Client: My target, an archaeal Lrp/AsnC family transcriptional regulator, presents an aromatic N-terminal loop and a helical surface mixing acidic and hydrophobic side chains. How can a 92-residue minibinder satisfy both?

Target: MPPFHWYLEGDRVVLNAYVLIKVASGHEKPVLSKLRELNNVDCADLVYGIYDIILKVSVKNVEELDDFVFGVIRQMEGVMETMTCICSGGEKDESS

Starting binder: SDEELFEKFLEGARWFRSRARELLRMAEEAEGNLSGKLIKEILSHASDFREFKRAAEKRLSEEQRRRLSQIFADVDATLEKLRGLIAAAVRQ

Folding the sequences together gives this model.
């Protein structure tokens, strides 16, 4: 039985972030494929530039973001560097 | 603190422990092939439990928190095992 979050104060919020990933040569497609299988990942794309992959993630808070980046992304074979950009605020929310 | 409030935290703590153990069984049965759904459930449970512990720290007395400390430690230990399994699964 899932609990209600009776112990929380206020509304639940979603934290959005972009993670830029640098991968070792030849790991672009395997890493991208793994990222696209993760339910926290809204989208992931190959990009040109200093980094190789950009992904958008949705989590509940910074602690979950850290768990995801350090506990999942950086553990993948071929991942060399990550840079996390937390979105500064919500997008326009016409129902807020 | 109200006795009803403590009982709700005790019931909640037991639920977190039971669910964490269920997630561990599922992760172990996957034998290194953890689905994206299971990974998300594990991370969400860990985040929810941290919030639950903060609520307990804020709303319960020191004595009441001490009575929950072993259950909290058990949940944290289970979540640590799950973190290791996730790391191993995604590294392959």
């Amino acid at each position: 039985m899932p609990p209600f979050h009776w112990y929380l104060e206020g509304d639940r919020v979603v934290l959005n972030a972009y993670v830029l990933i640098k991968v070792a040569s030849g790991h672009e497609k395997p890493v991208l494929s793994k990222l696209r299988e993760l339910n926290n990942v809204d989208c992931a794309d190959l990009v040109y530039g200093i980094y190789d992959i950009i992904l958008k993630v949705s989590v509940k808070n910074v602690e979950e973001l850290d768990d995801f980046v350090f506990g999942v992304i950086r553990q993948m074979e071929g991942v060399m560097e990550t840079m996390t950009c937390i979105c500064s605020g919500g997008e326009k929310d016409e129902s807020s | 603190s109200d006795e009803e409030l403590f009982e709700k935290f005790l019931e909640g703590a037991r639920w977190f422990r039971s669910r964490a153990r269920e997630l561990l069984r599922m992760a172990e049965e996957a034998e290194g092939n953890l689905s994206g759904k299971l990974i998300k459930e594990i991370l969400s449970h860990a985040s929810d439990f941290r919030e639950f512990k903060r609520a307990a720290e804020k709303r319960l007395s020191e004595e009441q928190r001490r009575r929950l400390s072993q259950i909290f430690a058990d949940v944290d230990a289970t979540l640590e095992k799950l973190r290791g399994l996730i790391a191993a699964a995604v590294r392959q």

Consultant: Each trial is compared with the baseline, the best design so far. All structures and changes in binding are predicted, not measured. Substituted residues are the binder's, and their contact partners are the target's.

Client: Helix 1's K8 touches W6; in helix 2, K37's backbone hydrogen-bonds to N39 and L43 meets D67 and F68. Quick check on K8->I + K37->R + L43->V: predicted gain, loss, or wash?

Consultant: A large loss, with no reliable pose. Valine may fall short of the target's F68, but no substitution is isolated.

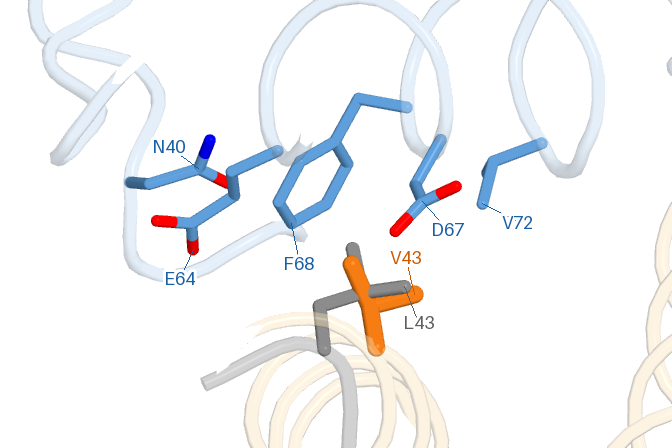
L43->V near target D67 and F68, with the old side chain gray, the new orange and target residues blue. The close-ups each come from a single predicted structure, whose polar contacts are dashed; the description keeps to bonds found in a majority of the models.

Client: In helix 2, S44 hydrogen-bonds to K60 and S47 to N61; the binder's E63, in helix 3, has no steady partner. True or false: S44->D + S47->A + E63->A boosts predicted affinity.

Consultant: False; it drops. A47 touches E64 but loses the N61 bond. D44 gains a backbone hydrogen bond with E64, though their like charges may repel.

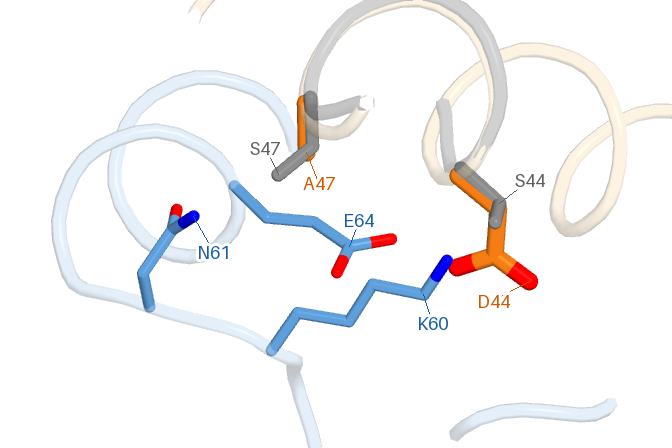
S44->D + S47->A near target K60, N61 and E64.

Client: Helix 2's R50 forms salt bridges with the target's E63 and D67. Is S44->D + S47->A + R50->Y predicted to bind more poorly, as my colleague thinks?

Consultant: No, more strongly, and it becomes the baseline. Y50 lies against E63, A47's backbone bonds to N61, and binder D48 gains a bridge to R12. Since the shared pair fares worse alongside E63->A, tyrosine plausibly helps, perhaps by letting the helix settle closer.

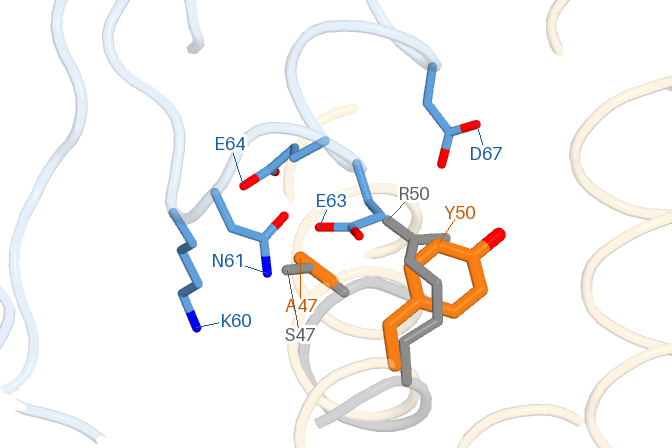
S47->A + R50->Y near target N61, E63 and E64.

Client: Along helix 2, D44 meets K60 and E64, E51 contacts L8, R12 and N61, and R54 grazes E63. D44->H + E51->Q + R54->K: predicted gain, loss, or wash?

Consultant: A large loss, without a dependable pose. Neutralizing E51 removes the charge that pairs with R12, which may contribute.

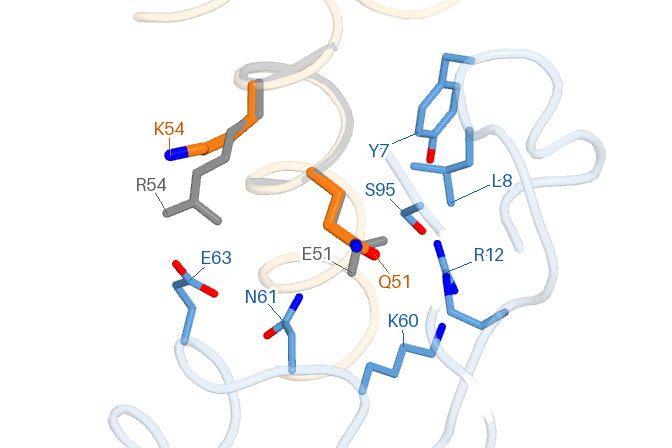
E51->Q + R54->K overlaid on the earlier pose, near target R12, N61 and E63.

Client: Y50 touches E63, helix 2's F52 touches Y7, and helix 3's R83 bridges to D67. True or false: Y50->R + F52->L + R83->K raises modelled affinity.

Consultant: False; it falls. All keep those partners and R50 bridges to D67, but A47's backbone bond to N61 disappears. Aromatic packing may be worth more here than another salt bridge.

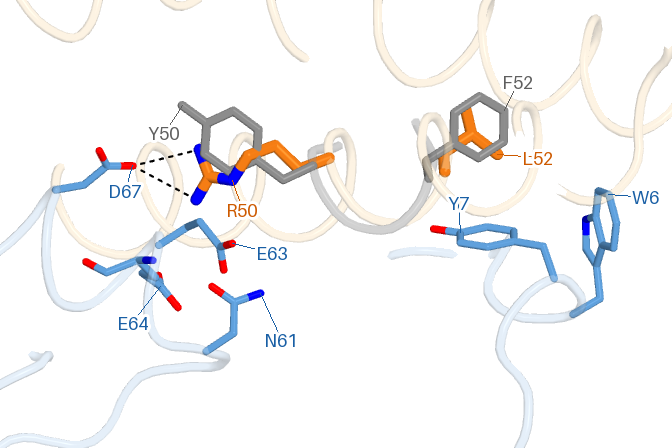
Y50->R + F52->L near target Y7, E63 and D67.

Client: Helix 1's R19 has no steady partner, helix 2's R59 brushes W6 and Y7, and R83 pairs with D67. Is R19->Y + R59->K + R83->K expected to bind more poorly?

Consultant: No, more strongly, so all three carry forward. K83 rests against D67 and keeps the bridge, K59 remains marginal, and Y19 makes no steady contact. Binder F16 and F52 gain packing against F4, suggesting an indirect benefit.

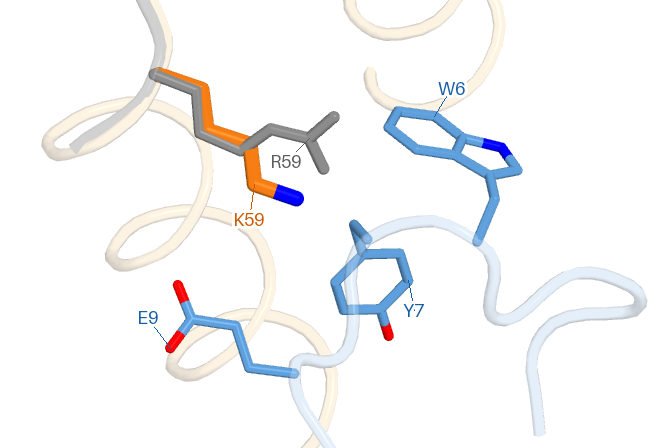
R59->K near target W6, Y7 and E9.

Client: Helix 2's D48 touches P2 and bridges to K60; in helix 3, A87 meets Q75 and V90 nestles against V72, Q75 and M76. D48->N + A87->L + V90->I: computed gain, loss, or wash?

Consultant: A large loss, with no trustworthy placement. Losing the charge pair or crowding helix 3 could explain it.

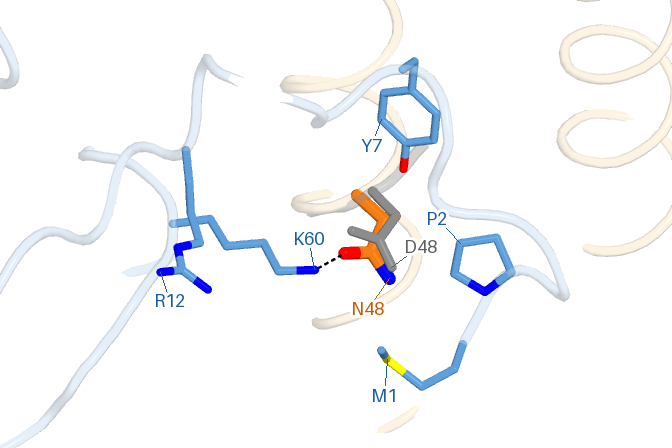
D48->N near target P2, R12 and K60.

Client: Helix 2's G36 skims E37, L38 and N39, D48 pairs with K60, and E51 hydrogen-bonds to N61. True or false: G36->S + D48->V + E51->T improves predicted binding.

Consultant: False; it weakens greatly and the pose is uncertain. Both carboxylates give way to beta-branched residues, probably costing polar contacts and helix stability.

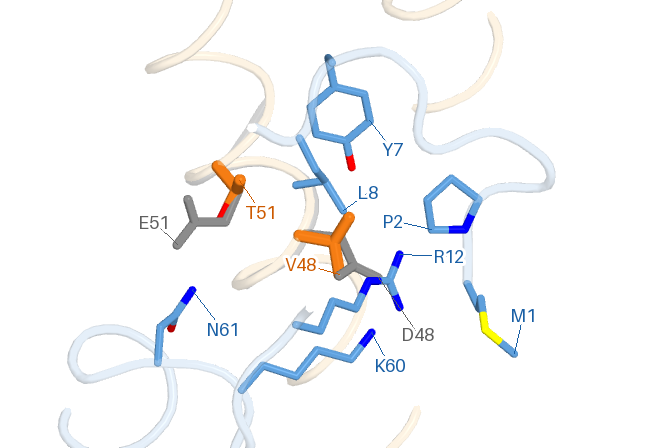
D48->V + E51->T overlaid on the earlier pose, near target K60 and N61.

Client: L43 touches E64 and F68, F52 meets F4, W6 and Y7, and helix 3's I86 grazes G71 and V72. Does L43->K + F52->I + I86->S weaken predicted binding, as my colleague suspects?

Consultant: Yes, greatly, and no convincing complex emerges. Losing hydrophobic packing in several places is a likely cause.

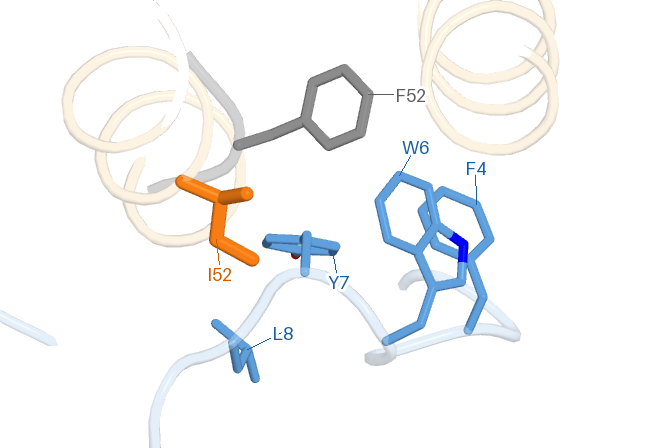
F52->I overlaid on the earlier pose, near target F4, W6 and Y7.

Client: Helix 1's F16 covers P2 and F4, helix 2's K58 brushes E9, and K83 bridges to D67. F16->I + K58->Q + K83->N: modelled gain, loss, or wash?

Consultant: A large loss, leaving the placement unresolved. The missing ring and the missing charge pair could both matter.

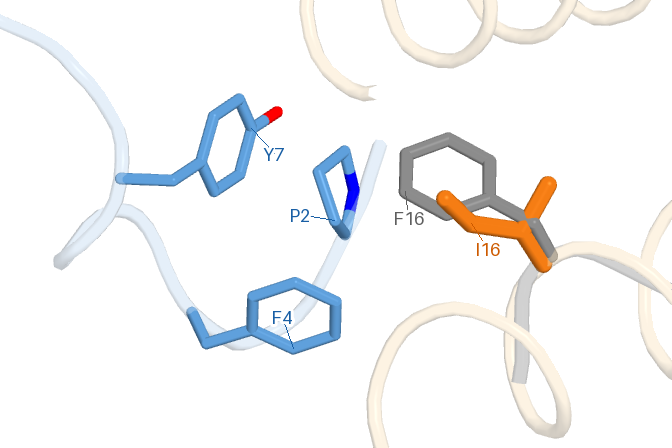
F16->I overlaid on the earlier pose, near target P2 and F4.

Client: L43 meets E64 and F68, while D44 and A47 sit against K60 and E64. True or false: L43->P + D44->S + A47->L boosts computed affinity.

Consultant: False; it falls sharply, with no reliable pose. Proline probably disrupts helix 2, and leucine may not fit alanine's space.

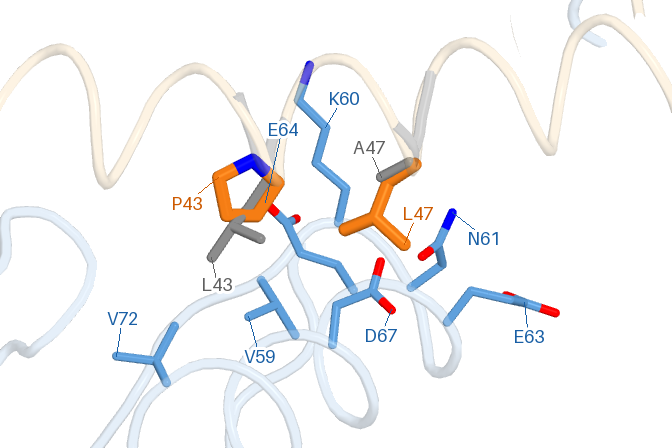
L43->P + A47->L overlaid on the earlier pose, near target K60, N61 and E64.

Client: K8 touches W6, A47 meets K60, N61 and E64, and V90 contacts V72, Q75 and M76. Is K8->P + A47->S + V90->M predicted to bind more poorly?

Consultant: Yes, much more poorly. The new residues keep most partners, but binder W15 loses M1, and F16 loses P2 and F4. Proline may distort helix 1, loosening its hold on the target's loop.

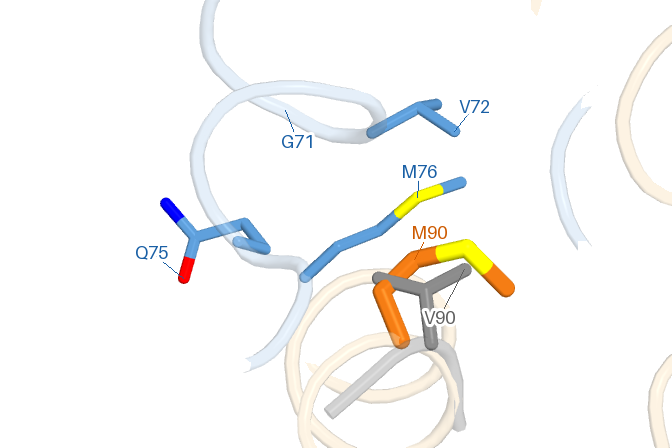
V90->M near target V72, Q75 and M76.

Client: In helix 2, K37's backbone bonds to N39, I39 grazes L38 and V72, and E51 bonds to N61. K37->Y + I39->K + E51->Y: predicted gain, loss, or wash?

Consultant: A large loss, without a credible pose. Y51 may crowd N61, or K39 may bring charge into hydrophobic surroundings.

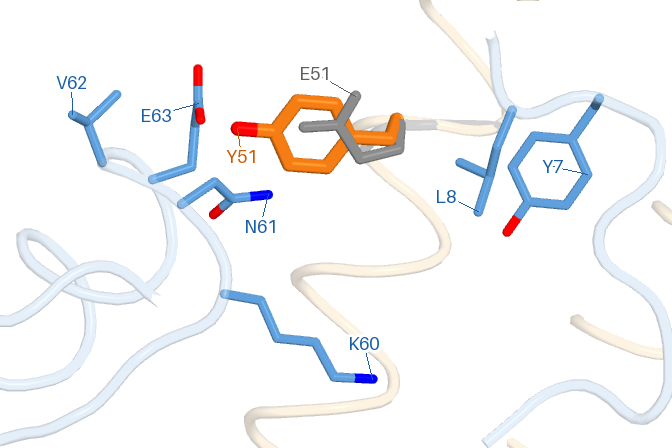
E51->Y overlaid on the earlier pose, near target L8, N61 and E63.

Client: Helix 1's R21 and helix 2's H45 lack steady partners, while K37 has its backbone bond to N39. True or false: R21->E + K37->Q + H45->T raises predicted affinity.

Consultant: True, and this becomes the baseline. Q37 keeps that bond, while E21 and T45 make no steady contact. The contacts don't explain the gain.

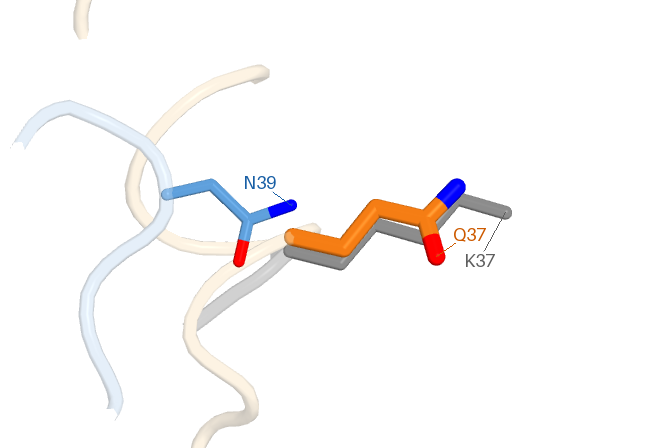
K37->Q near target N39.

Client: Helix 2's K40 touches the target's N39 and N40, D48 bridges to K60, and V90 meets V72, Q75 and M76. Is K40->N + D48->W + V90->N expected to bind more poorly?

Consultant: Yes, by far. Binder N40 adds hydrogen bonds and W48 spreads across the target's N-terminal loop, but the K60 bridge goes and N90 stops packing against V72 and M76. The new contacts apparently cannot compensate.

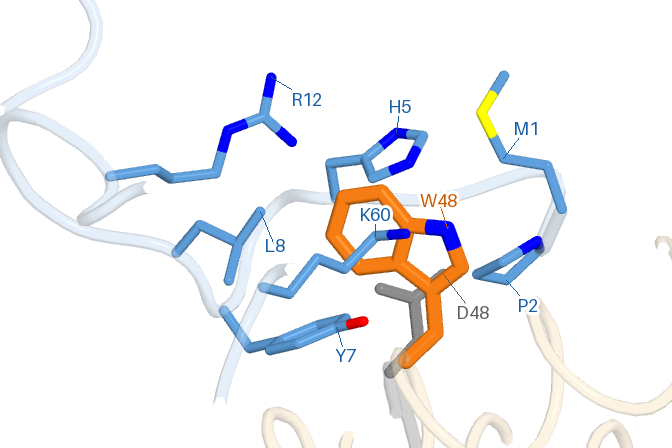
D48->W near target P2, L8, R12 and K60.

Client: Y19 brushes M1, D44 meets K60 and E64, and Y50 hydrogen-bonds to E63. Y19->R + D44->S + Y50->R: computed gain, loss, or wash?

Consultant: A large loss. S44 bonds to K60 and R50 bridges to D67, while R19 has no steady partner. Binder L43 loses E64 and D48 loses P2, so helix 2 may sit less snugly.

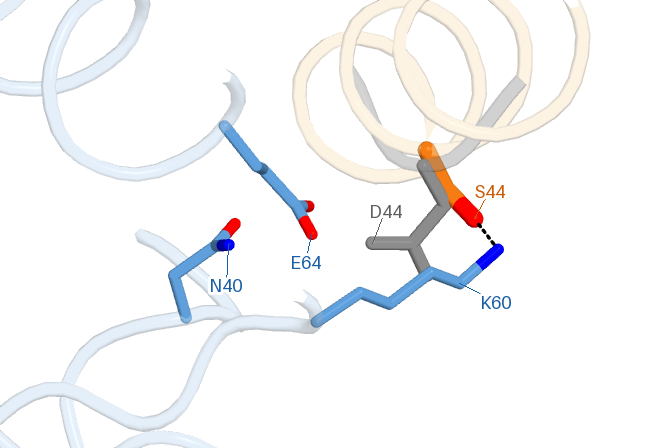
D44->S near target N40, K60 and E64.

Client: L43 touches E64 and F68, A47 touches E64, and V90 meets V72, Q75 and M76. True or false: L43->A + A47->L + V90->I strengthens modelled binding.

Consultant: False; it weakens greatly, with no dependable pose. All three stay hydrophobic, suggesting that size and shape matter too.

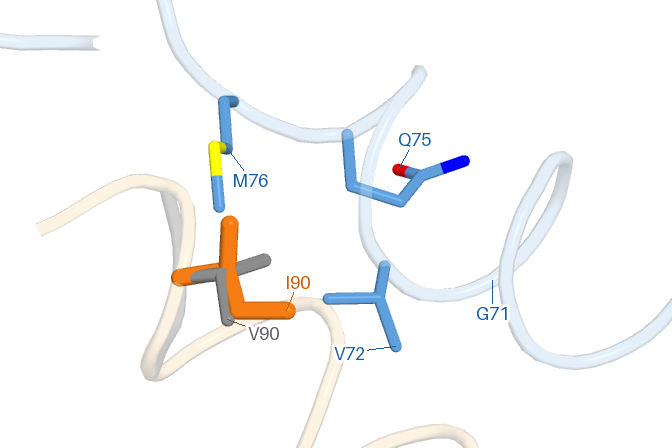
V90->I overlaid on the earlier pose, near target V72, Q75 and M76.

Client: Which design is best overall?

Consultant: The one carrying R19->Y + R21->E + K37->Q + S44->D + H45->T + S47->A + R50->Y + R59->K + R83->K, predicted to bind far better than the start: SDEELFEKFLEGARWFRSYAEELLRMAEEAEGNLSGQLIKEILDTAADFYEFKRAAEKKLSEEQRRRLSQIFADVDATLEKLKGLIAAAVRQ

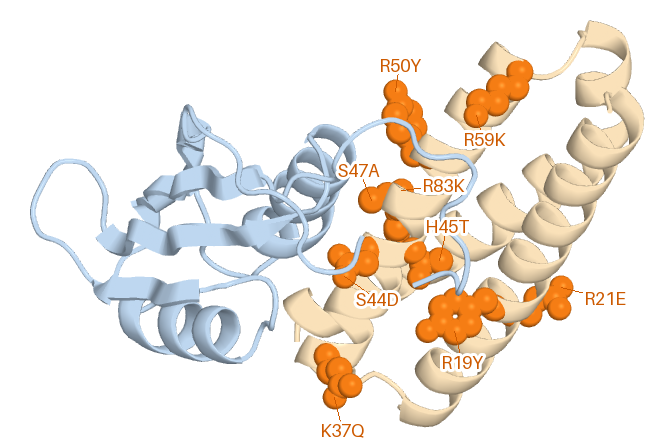
The final complex, with the target pale blue, the binder pale orange and side chains differing from the start as orange spheres.

Client: What does this target want from a binder?

Consultant: The predictions favor aromatics at binder positions 15, 16 and 52 against the target's N-terminal loop. Along helix 2, they favor L43 against F68, a small A47 beside E64, acidic D48 and E51 facing K60 and N61, and Y50 on E63, accompanied by D44. In helix 3, they favor a positive residue at 83 for D67 and a compact, hydrophobic V90 against V72 and M76.

They disfavor helical prolines, bulk at 47, losing the acids at 48 and 51, and replacing L43 or V90. Because the substitutions come in groups, each individual preference remains an inference.